A helix that runs out into a charged tail poses a mixed chemical problem: a binder must cover exposed hydrophobic side chains while satisfying the backbone groups and charges around them. Here the target is UPF0235 protein MBEBAB_0597, the site lies near its C-terminus, and the binder is a nanobody. All structures and binding outcomes below are computed, with no affinity measurements behind them.

Target sequence: MTRLTVRLTPRGGADCIDGWETDAGGRPVLKVRVRAAPTDGQANAGLLVLIARTLKIPKSDVALARGASARVKTLEITGLSEAEIRARLDLDG

Starting nanobody: QLQLVESGGGLVQAGGSMRLSCAASRNTIGDIVGWHRQAPGKQRELVAKIAEKYTYYADSVKGRFTISRDNTKNTVYLQMNSLKVEDTAVYYCAAADSSTHKTYWGQGTQVTVSS

Here is the predicted structure of the unmutated complex.
Amino acid sequence: MTRLTVRLTPRGGADCIDGWETDAGGRPVLKVRVRAAPTDGQANAGLLVLIARTLKIPKSDVALARGASARVKTLEITGLSEAEIRARLDLDG
Amino acid sequence: QLQLVESGGGLVQAGGSMRLSCAASRNTIGDIVGWHRQAPGKQRELVAKIAEKYTYYADSVKGRFTISRDNTKNTVYLQMNSLKVEDTAVYYCAAADSSTHKTYWGQGTQVTVSS
Repeated sequence: MTRLTVRLTPRGGADCIDGWETDAGGRPVLKVRVRAAPTDGQANAGLLVLIARTLKIPKSDVALARGASARVKTLEITGLSEAEIRARLDLDG
Repeated sequence: QLQLVESGGGLVQAGGSMRLSCAASRNTIGDIVGWHRQAPGKQRELVAKIAEKYTYYADSVKGRFTISRDNTKNTVYLQMNSLKVEDTAVYYCAAADSSTHKTYWGQGTQVTVSS
């Protein structure tokens, strides 16, 4: 089980991953936009679907662990290591 | 602090083969290294990438292109077989630093496939 920190922008015009940024503590944060409305349930659902599709894993293996009502969220990924997640997410743009 | 230098591009006939090389200024064992391409008037697209235990190929090149790595030379290769005119593009080497996720880009090498 691997954690992934995401900054989510709802109503962003597209469902896409915009790359990485660094938070104040030097930790990587994945920037993500979804078309879904800004209500937490709709945007969160869109996020989980997009991540699962991008990683090519079942949607049930992507869970929201923290930050349901915040822009910065923590996801839990089942079945992939941190290195495997990086390999699938990096250089996609 | 990572420099990438591509080589091996040029003119080739359709059906032919070509190998691109990407020399890195440091060891990239833990990084993700790959190739993107940009044809005139089109968006840049990911072609292939390699990590320690993972390779990826775009559907348009699967079965024709092979990415490989020689860690003793800090070099990544893209072997391109059965080339098509639509493979004509500038090919860019790219690497994502494993700790920062920062992406570094080479200057690109032109591949031209003539019919």

Numbering is sequential along each chain rather than by an antibody scheme. Each trial changes the template, the best nanobody so far, and is judged against it.

Trial 1 combines Val33→Ile, Ala94→Ile and Ala96→Tyr. Val33 and Ala94 graze target Leu91, while Ala96 rests against target Asp90 and Leu91. The variant is far inferior by the score and has no reliable bound model. Crowding around Leu91 is plausible, but no single change can be blamed.

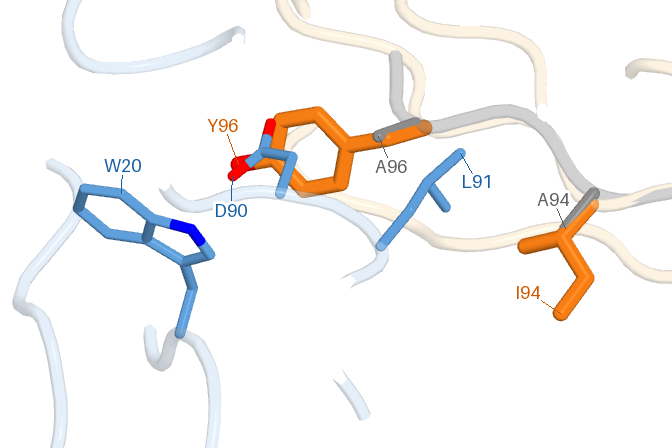
Ala96→Tyr and Ala94→Ile are overlaid on the template pose near target Trp20, Asp90 and Leu91, with old side chains gray, new ones orange and target residues blue. Here and below, any dashes link polar atoms that lie close in one sampled model; the discussion ignores those that don't recur across predictions.

Trial 2 makes Ala94→Arg alone, at the fringe of target Leu91. The change is predicted to impair binding. The placement is uncertain, but a long, charged side chain probably suits a leucine neighbor poorly.

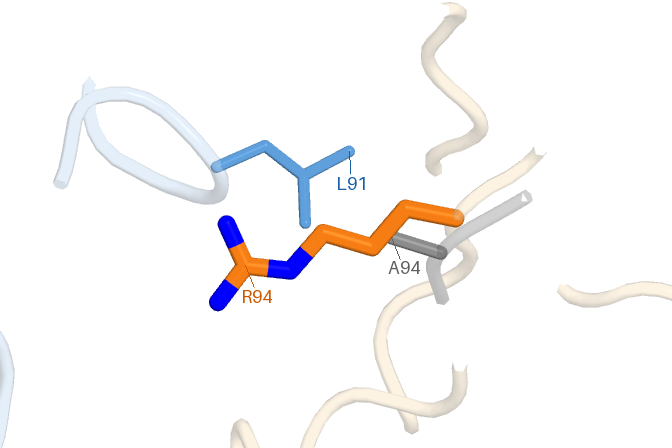
Ala94→Arg is shown with target Leu91.

In trial 3, Ile32→Glu replaces a CDR1 residue lying against target Arg86, Ala87 and Leu91. The calculation strongly disfavors it and yields no dependable complex. Burying a carboxylate here probably costs more in lost hydration than the nearby arginine can repay.

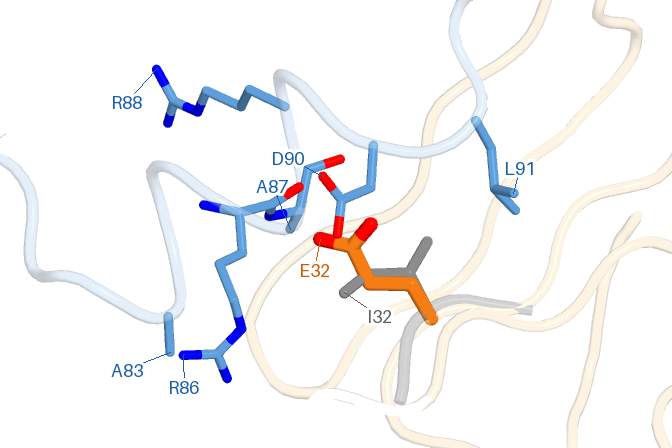
Ile32→Glu is overlaid on the template pose near target Arg86, Ala87, Asp90 and Leu91.

Trial 4 tests Gly34→Arg, where the glycine just reaches target Leu91. The result is a much poorer predicted binder, without a settled pose. There may be no room for so large a side chain.

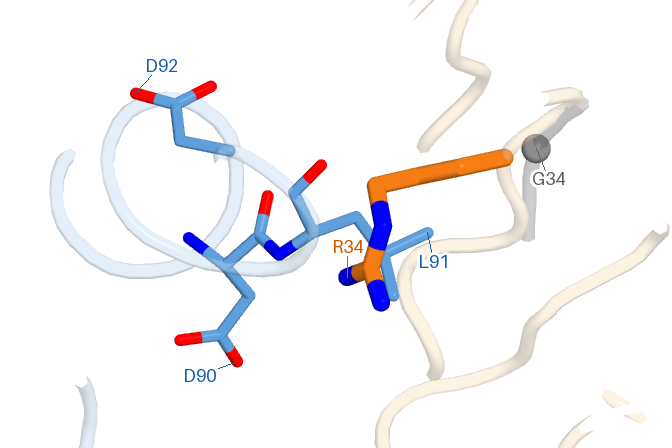
Gly34→Arg is overlaid on the template pose near target Asp90, Leu91 and Asp92.

Trial 5 introduces Ala95→Asp at another marginal contact with target Leu91. This is computed to be highly unfavorable. No new contacts can be trusted, and the charge might disturb the nanobody's own packing as much as the interface.

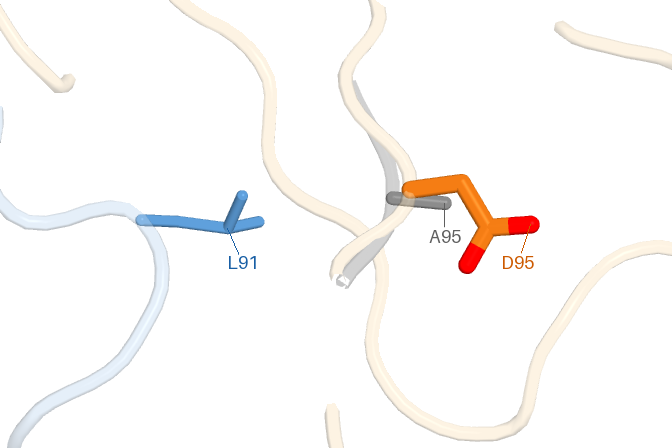
Ala95→Asp is overlaid on the template pose beside target Leu91.

Trial 6, Ile32→Val, removes one carbon from the residue touching target Arg86, Ala87 and Leu91. The variant is superior by the score and becomes the template. Valine keeps Arg86 and Leu91 and trades Ala87 for target Asp90, suggesting that a shorter, still hydrophobic side chain lets the tail seat more comfortably.

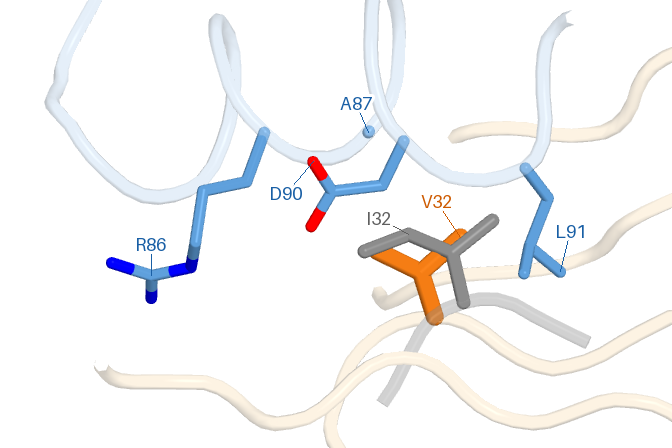
Ile32→Val is shown with target Arg86, Ala87, Asp90 and Leu91.

In trial 7, Ser99→Glu alters a CDR3 residue that brushes target Pro28. Predicted binding is essentially unchanged, so the template stays. The glutamate finds no lasting partner and probably faces solvent.

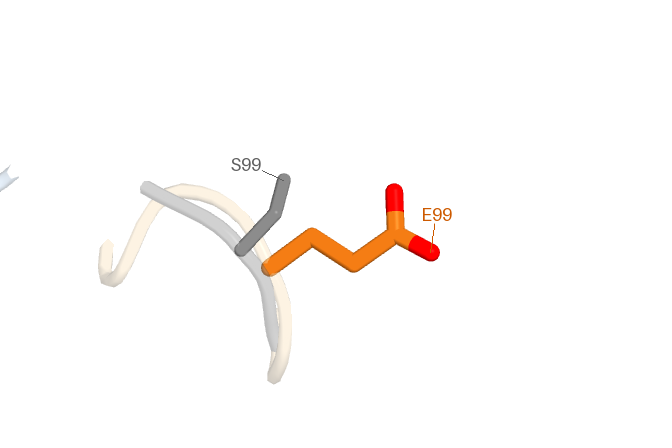
Ser99→Glu is shown with no target residue near enough to draw.

Trial 8 joins Lys49→Gly, Tyr54→Phe and Thr103→Asn. Lys49 hydrogen-bonds to the target backbone at Ala87, Arg88 and Asp90, touches Leu91 and forms a salt bridge with Asp92. Tyr54 lies on target Ala87 and Arg88, and Thr103 on Leu91. Together the changes are predicted to impair binding severely, leaving no credible pose. Losing the lysine may matter, since its ammonium group suits the free carbonyls at a helix end, but its effect is not isolated.

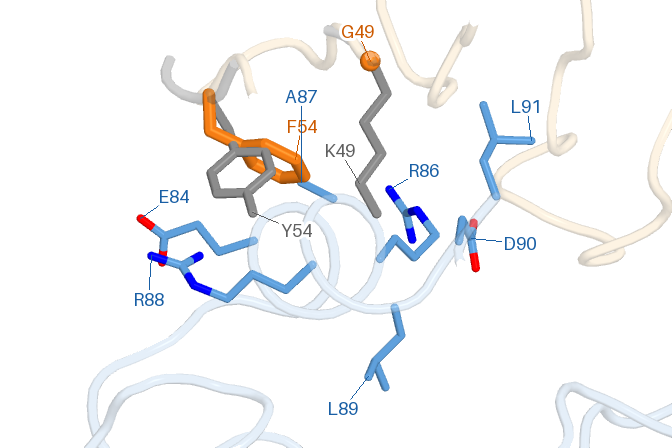
Lys49→Gly and Tyr54→Phe are overlaid on the template pose near target Ala87, Arg88, Asp90 and Leu91.

Trial 9 makes Val32→Leu, Gly34→Ser and Tyr54→Ile. The valine meets target Arg86, Asp90 and Leu91, the glycine skims Leu91, and the tyrosine covers Ala87 and Arg88. By the score, this variant is far inferior. Its placement is unresolved; crowding near the leucine or loss of the aromatic face could each contribute.

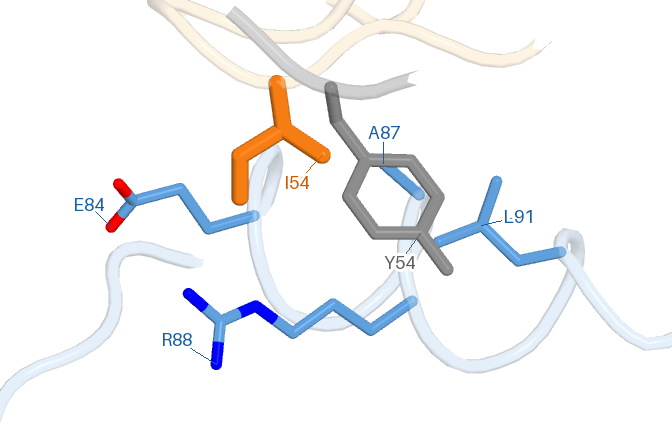
Tyr54→Ile is shown with target Glu84, Ala87, Arg88 and Leu91.

Trial 10 brings Tyr56→Asp, Ala96→Val and Ser98→Ala. Binder Tyr56 has no persistent contact, Ala96 touches target Asp90 and Leu91, and Ser98 grazes target Arg86. The calculation favors the set, and all three changes enter the template. Binder Asp56 forms a salt bridge with target Lys56, while Val96 and Ala98 keep their predecessors' partners. Elsewhere, binder His36 and His101 lose hydrogen bonds to target Leu91 and Asp90 respectively, and binder Thr103 parts from Leu91. The new charge pair and fuller hydrophobic packing may outweigh these losses.

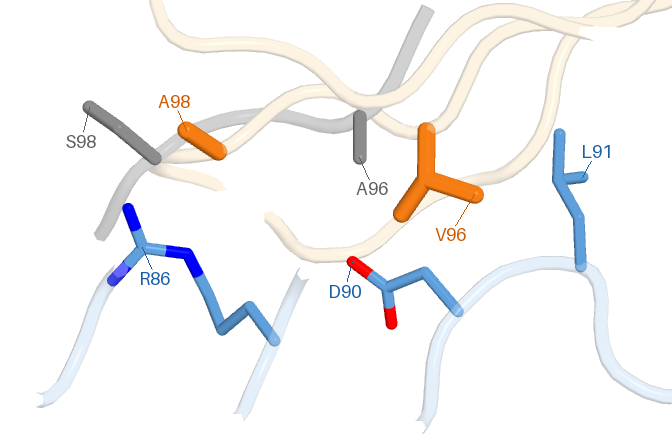
Ala96→Val and Ser98→Ala are shown with target Arg86, Asp90 and Leu91.

Trial 11, Ala98→Ser, restores the hydroxyl at a glancing contact with target Arg86. The change is computed to be neutral, and alanine stays. Serine touches Arg86 just as lightly, which suggests that the preceding gain came from binder position 56, 96 or both.

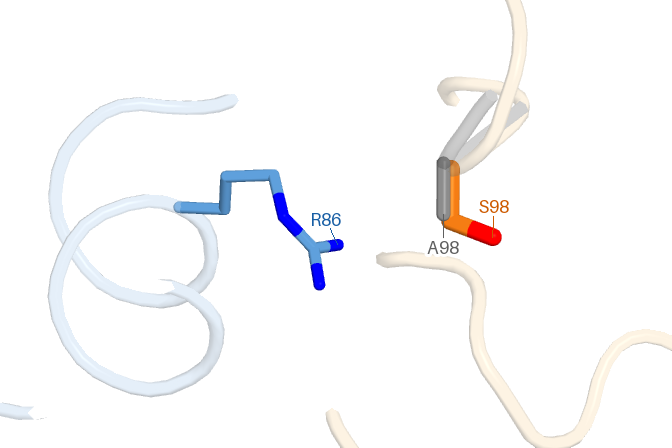
Ala98→Ser is shown beside target Arg86.

In trial 12, Ala51→Met lengthens a CDR2 side chain resting on target Ala87. The variant is about level by the score and is not kept. Methionine also reaches target Ala83, and binder Val32 picks up Ala87. The added contacts do not explain the flat result, although restraining a flexible side chain may offset them.

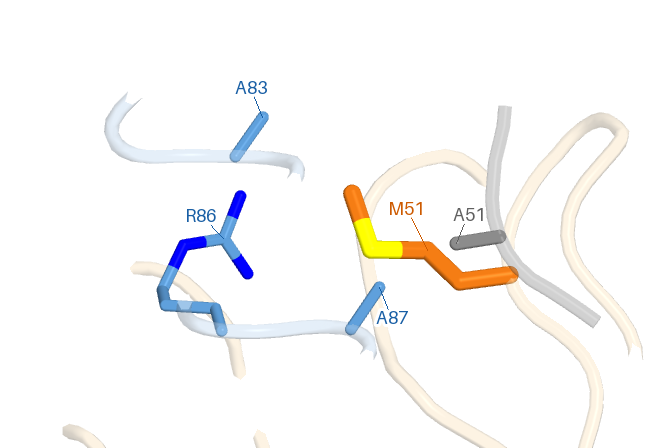
Ala51→Met is shown with target Ala83, Arg86 and Ala87.

Trial 13 combines Val32→Ile, Lys49→Leu and Tyr54→Glu. On the target, the valine touches Asp90 and Leu91, the lysine bonds to the backbone at the helix end, and the tyrosine covers Ala87 and Arg88. This is a far poorer predicted binder, with no trustworthy pose. Leucine cannot replace the lysine's hydrogen bonds, and isoleucine undoes an earlier gain, so several causes are possible.

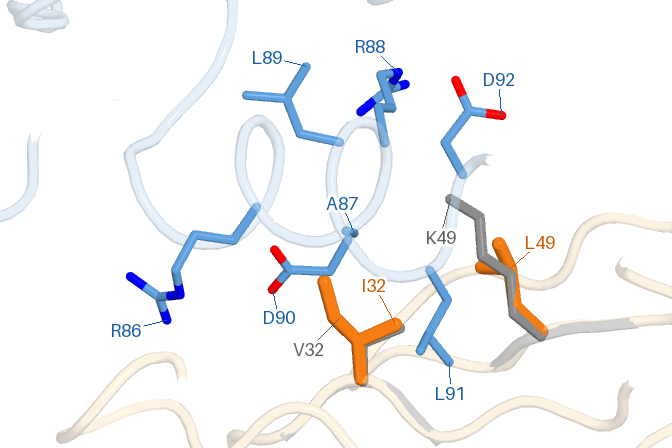
Lys49→Leu and Val32→Ile are overlaid on the template pose along target Arg86 to Asp92.

Trial 14 applies Gly34→Glu, Lys49→Asp and Val96→His. The glycine borders target Leu91, the lysine holds the same backbone groups, and the valine contacts target Asp90 and Leu91. The combination is strongly disfavored by the calculation, and no clear complex emerges. The new carboxylates may repel the target's acidic tail.

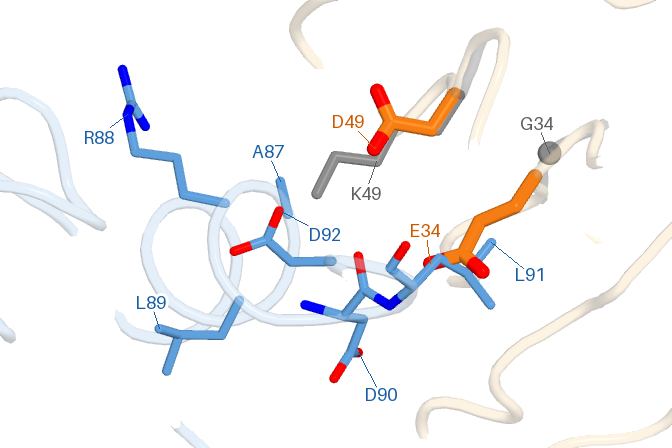
Lys49→Asp and Gly34→Glu are overlaid on the template pose along target Ala87 to Asp92.

Trial 15 makes His101→Tyr, where the CDR3 histidine sits against target Trp20, Pro28 and Arg86. The change is predicted to improve binding greatly and joins the template. Tyrosine keeps those contacts and adds a hydrogen bond to Arg86, as do the backbones of binder Asp97 and Ala98. The larger ring probably fills this patch better and helps organize the loop around the arginine.

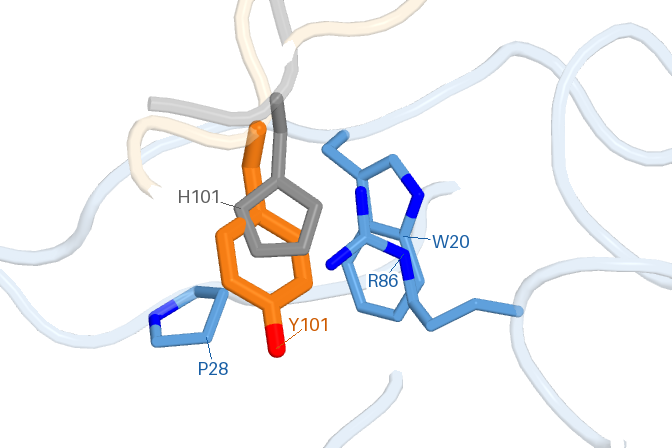
His101→Tyr is shown with target Trp20, Pro28 and Arg86.

In trial 16, Ala94→Met replaces an alanine that now sits directly against target Leu91. It is computed to be very unfavorable, and the bound arrangement is uncertain. Since methionine is hydrophobic, limited space is the likely problem, consistent with the isoleucine and arginine variants.

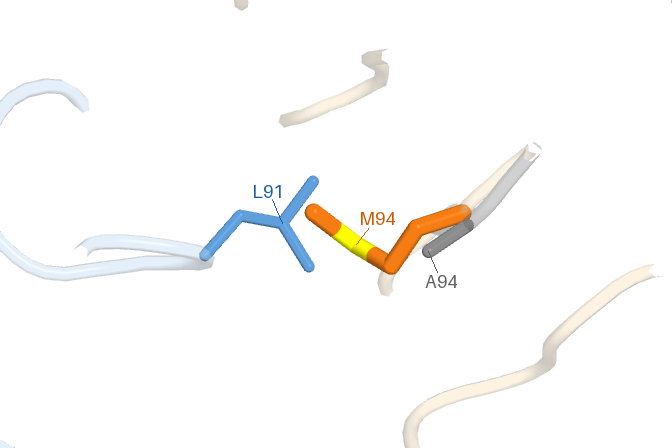
Ala94→Met is overlaid on the template pose beside target Leu91.

Trial 17 groups Lys49→Arg, Tyr54→Phe and Val96→Thr. The lysine bonds to the target backbone, the tyrosine covers target Ala87 and Arg88 and now hydrogen-bonds to target Lys56, and the valine meets Asp90 and Leu91. The variant is markedly inferior by the score and cannot be placed reliably. A bulkier cation, a missing hydroxyl or new polarity beside the leucine could each be responsible, conservative as these changes look.

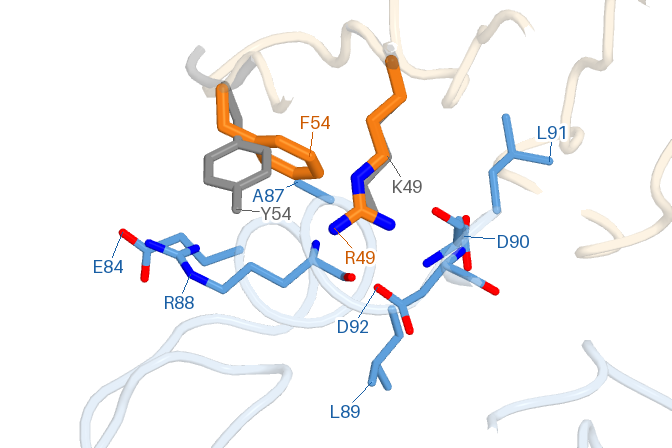
Lys49→Arg and Tyr54→Phe are overlaid on the template pose near target Ala87, Arg88 and Asp90.

The best design is the one from trial 15, carrying Ile32→Val, Tyr56→Asp, Ala96→Val, Ser98→Ala and His101→Tyr. It is a far better predicted binder than the start, with a confidently modelled interface.

Final sequence: QLQLVESGGGLVQAGGSMRLSCAASRNTIGDVVGWHRQAPGKQRELVAKIAEKYTDYADSVKGRFTISRDNTKNTVYLQMNSLKVEDTAVYYCAAVDASTYKTYWGQGTQVTVSS

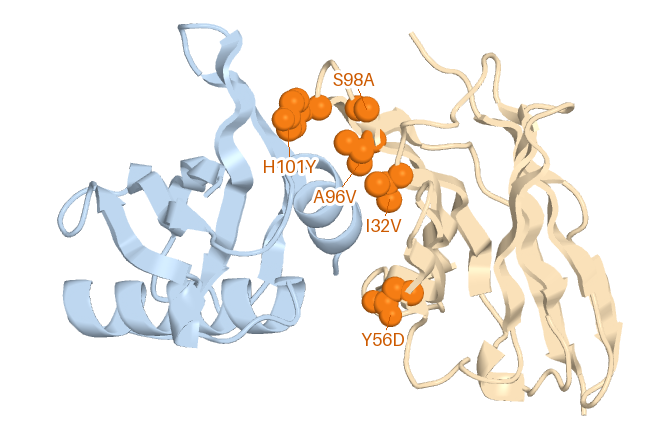
The final complex shows the target in pale blue and the binder in pale orange, with side chains that differ from the start as orange spheres.

The predictions favor a close-fitting pocket for target Leu91, lined by compact binder residues Val32, Ala94 and Val96, with Gly34 alongside. Framework Leu46 and His36 complete it, the histidine again bonding to the leucine's backbone in the final model. In CDR3, they favor tyrosine at position 101, lying against target Trp20 and Pro28 and joining the backbones of binder residues 97 and 98 in holding target Arg86.

At the helix end, the favored designs keep binder Lys49 for backbone hydrogen bonds and Tyr54 over target Ala87 and Arg88, and the best pairs binder Asp56 with target Lys56, although none of these positions is tested alone. The single changes at binder positions 51, 98 and 99 make little computed difference. The predictions argue against charge at binder positions 32, 34, 94 and 95, extra bulk at 94, and combinations that replace Lys49 or Tyr54.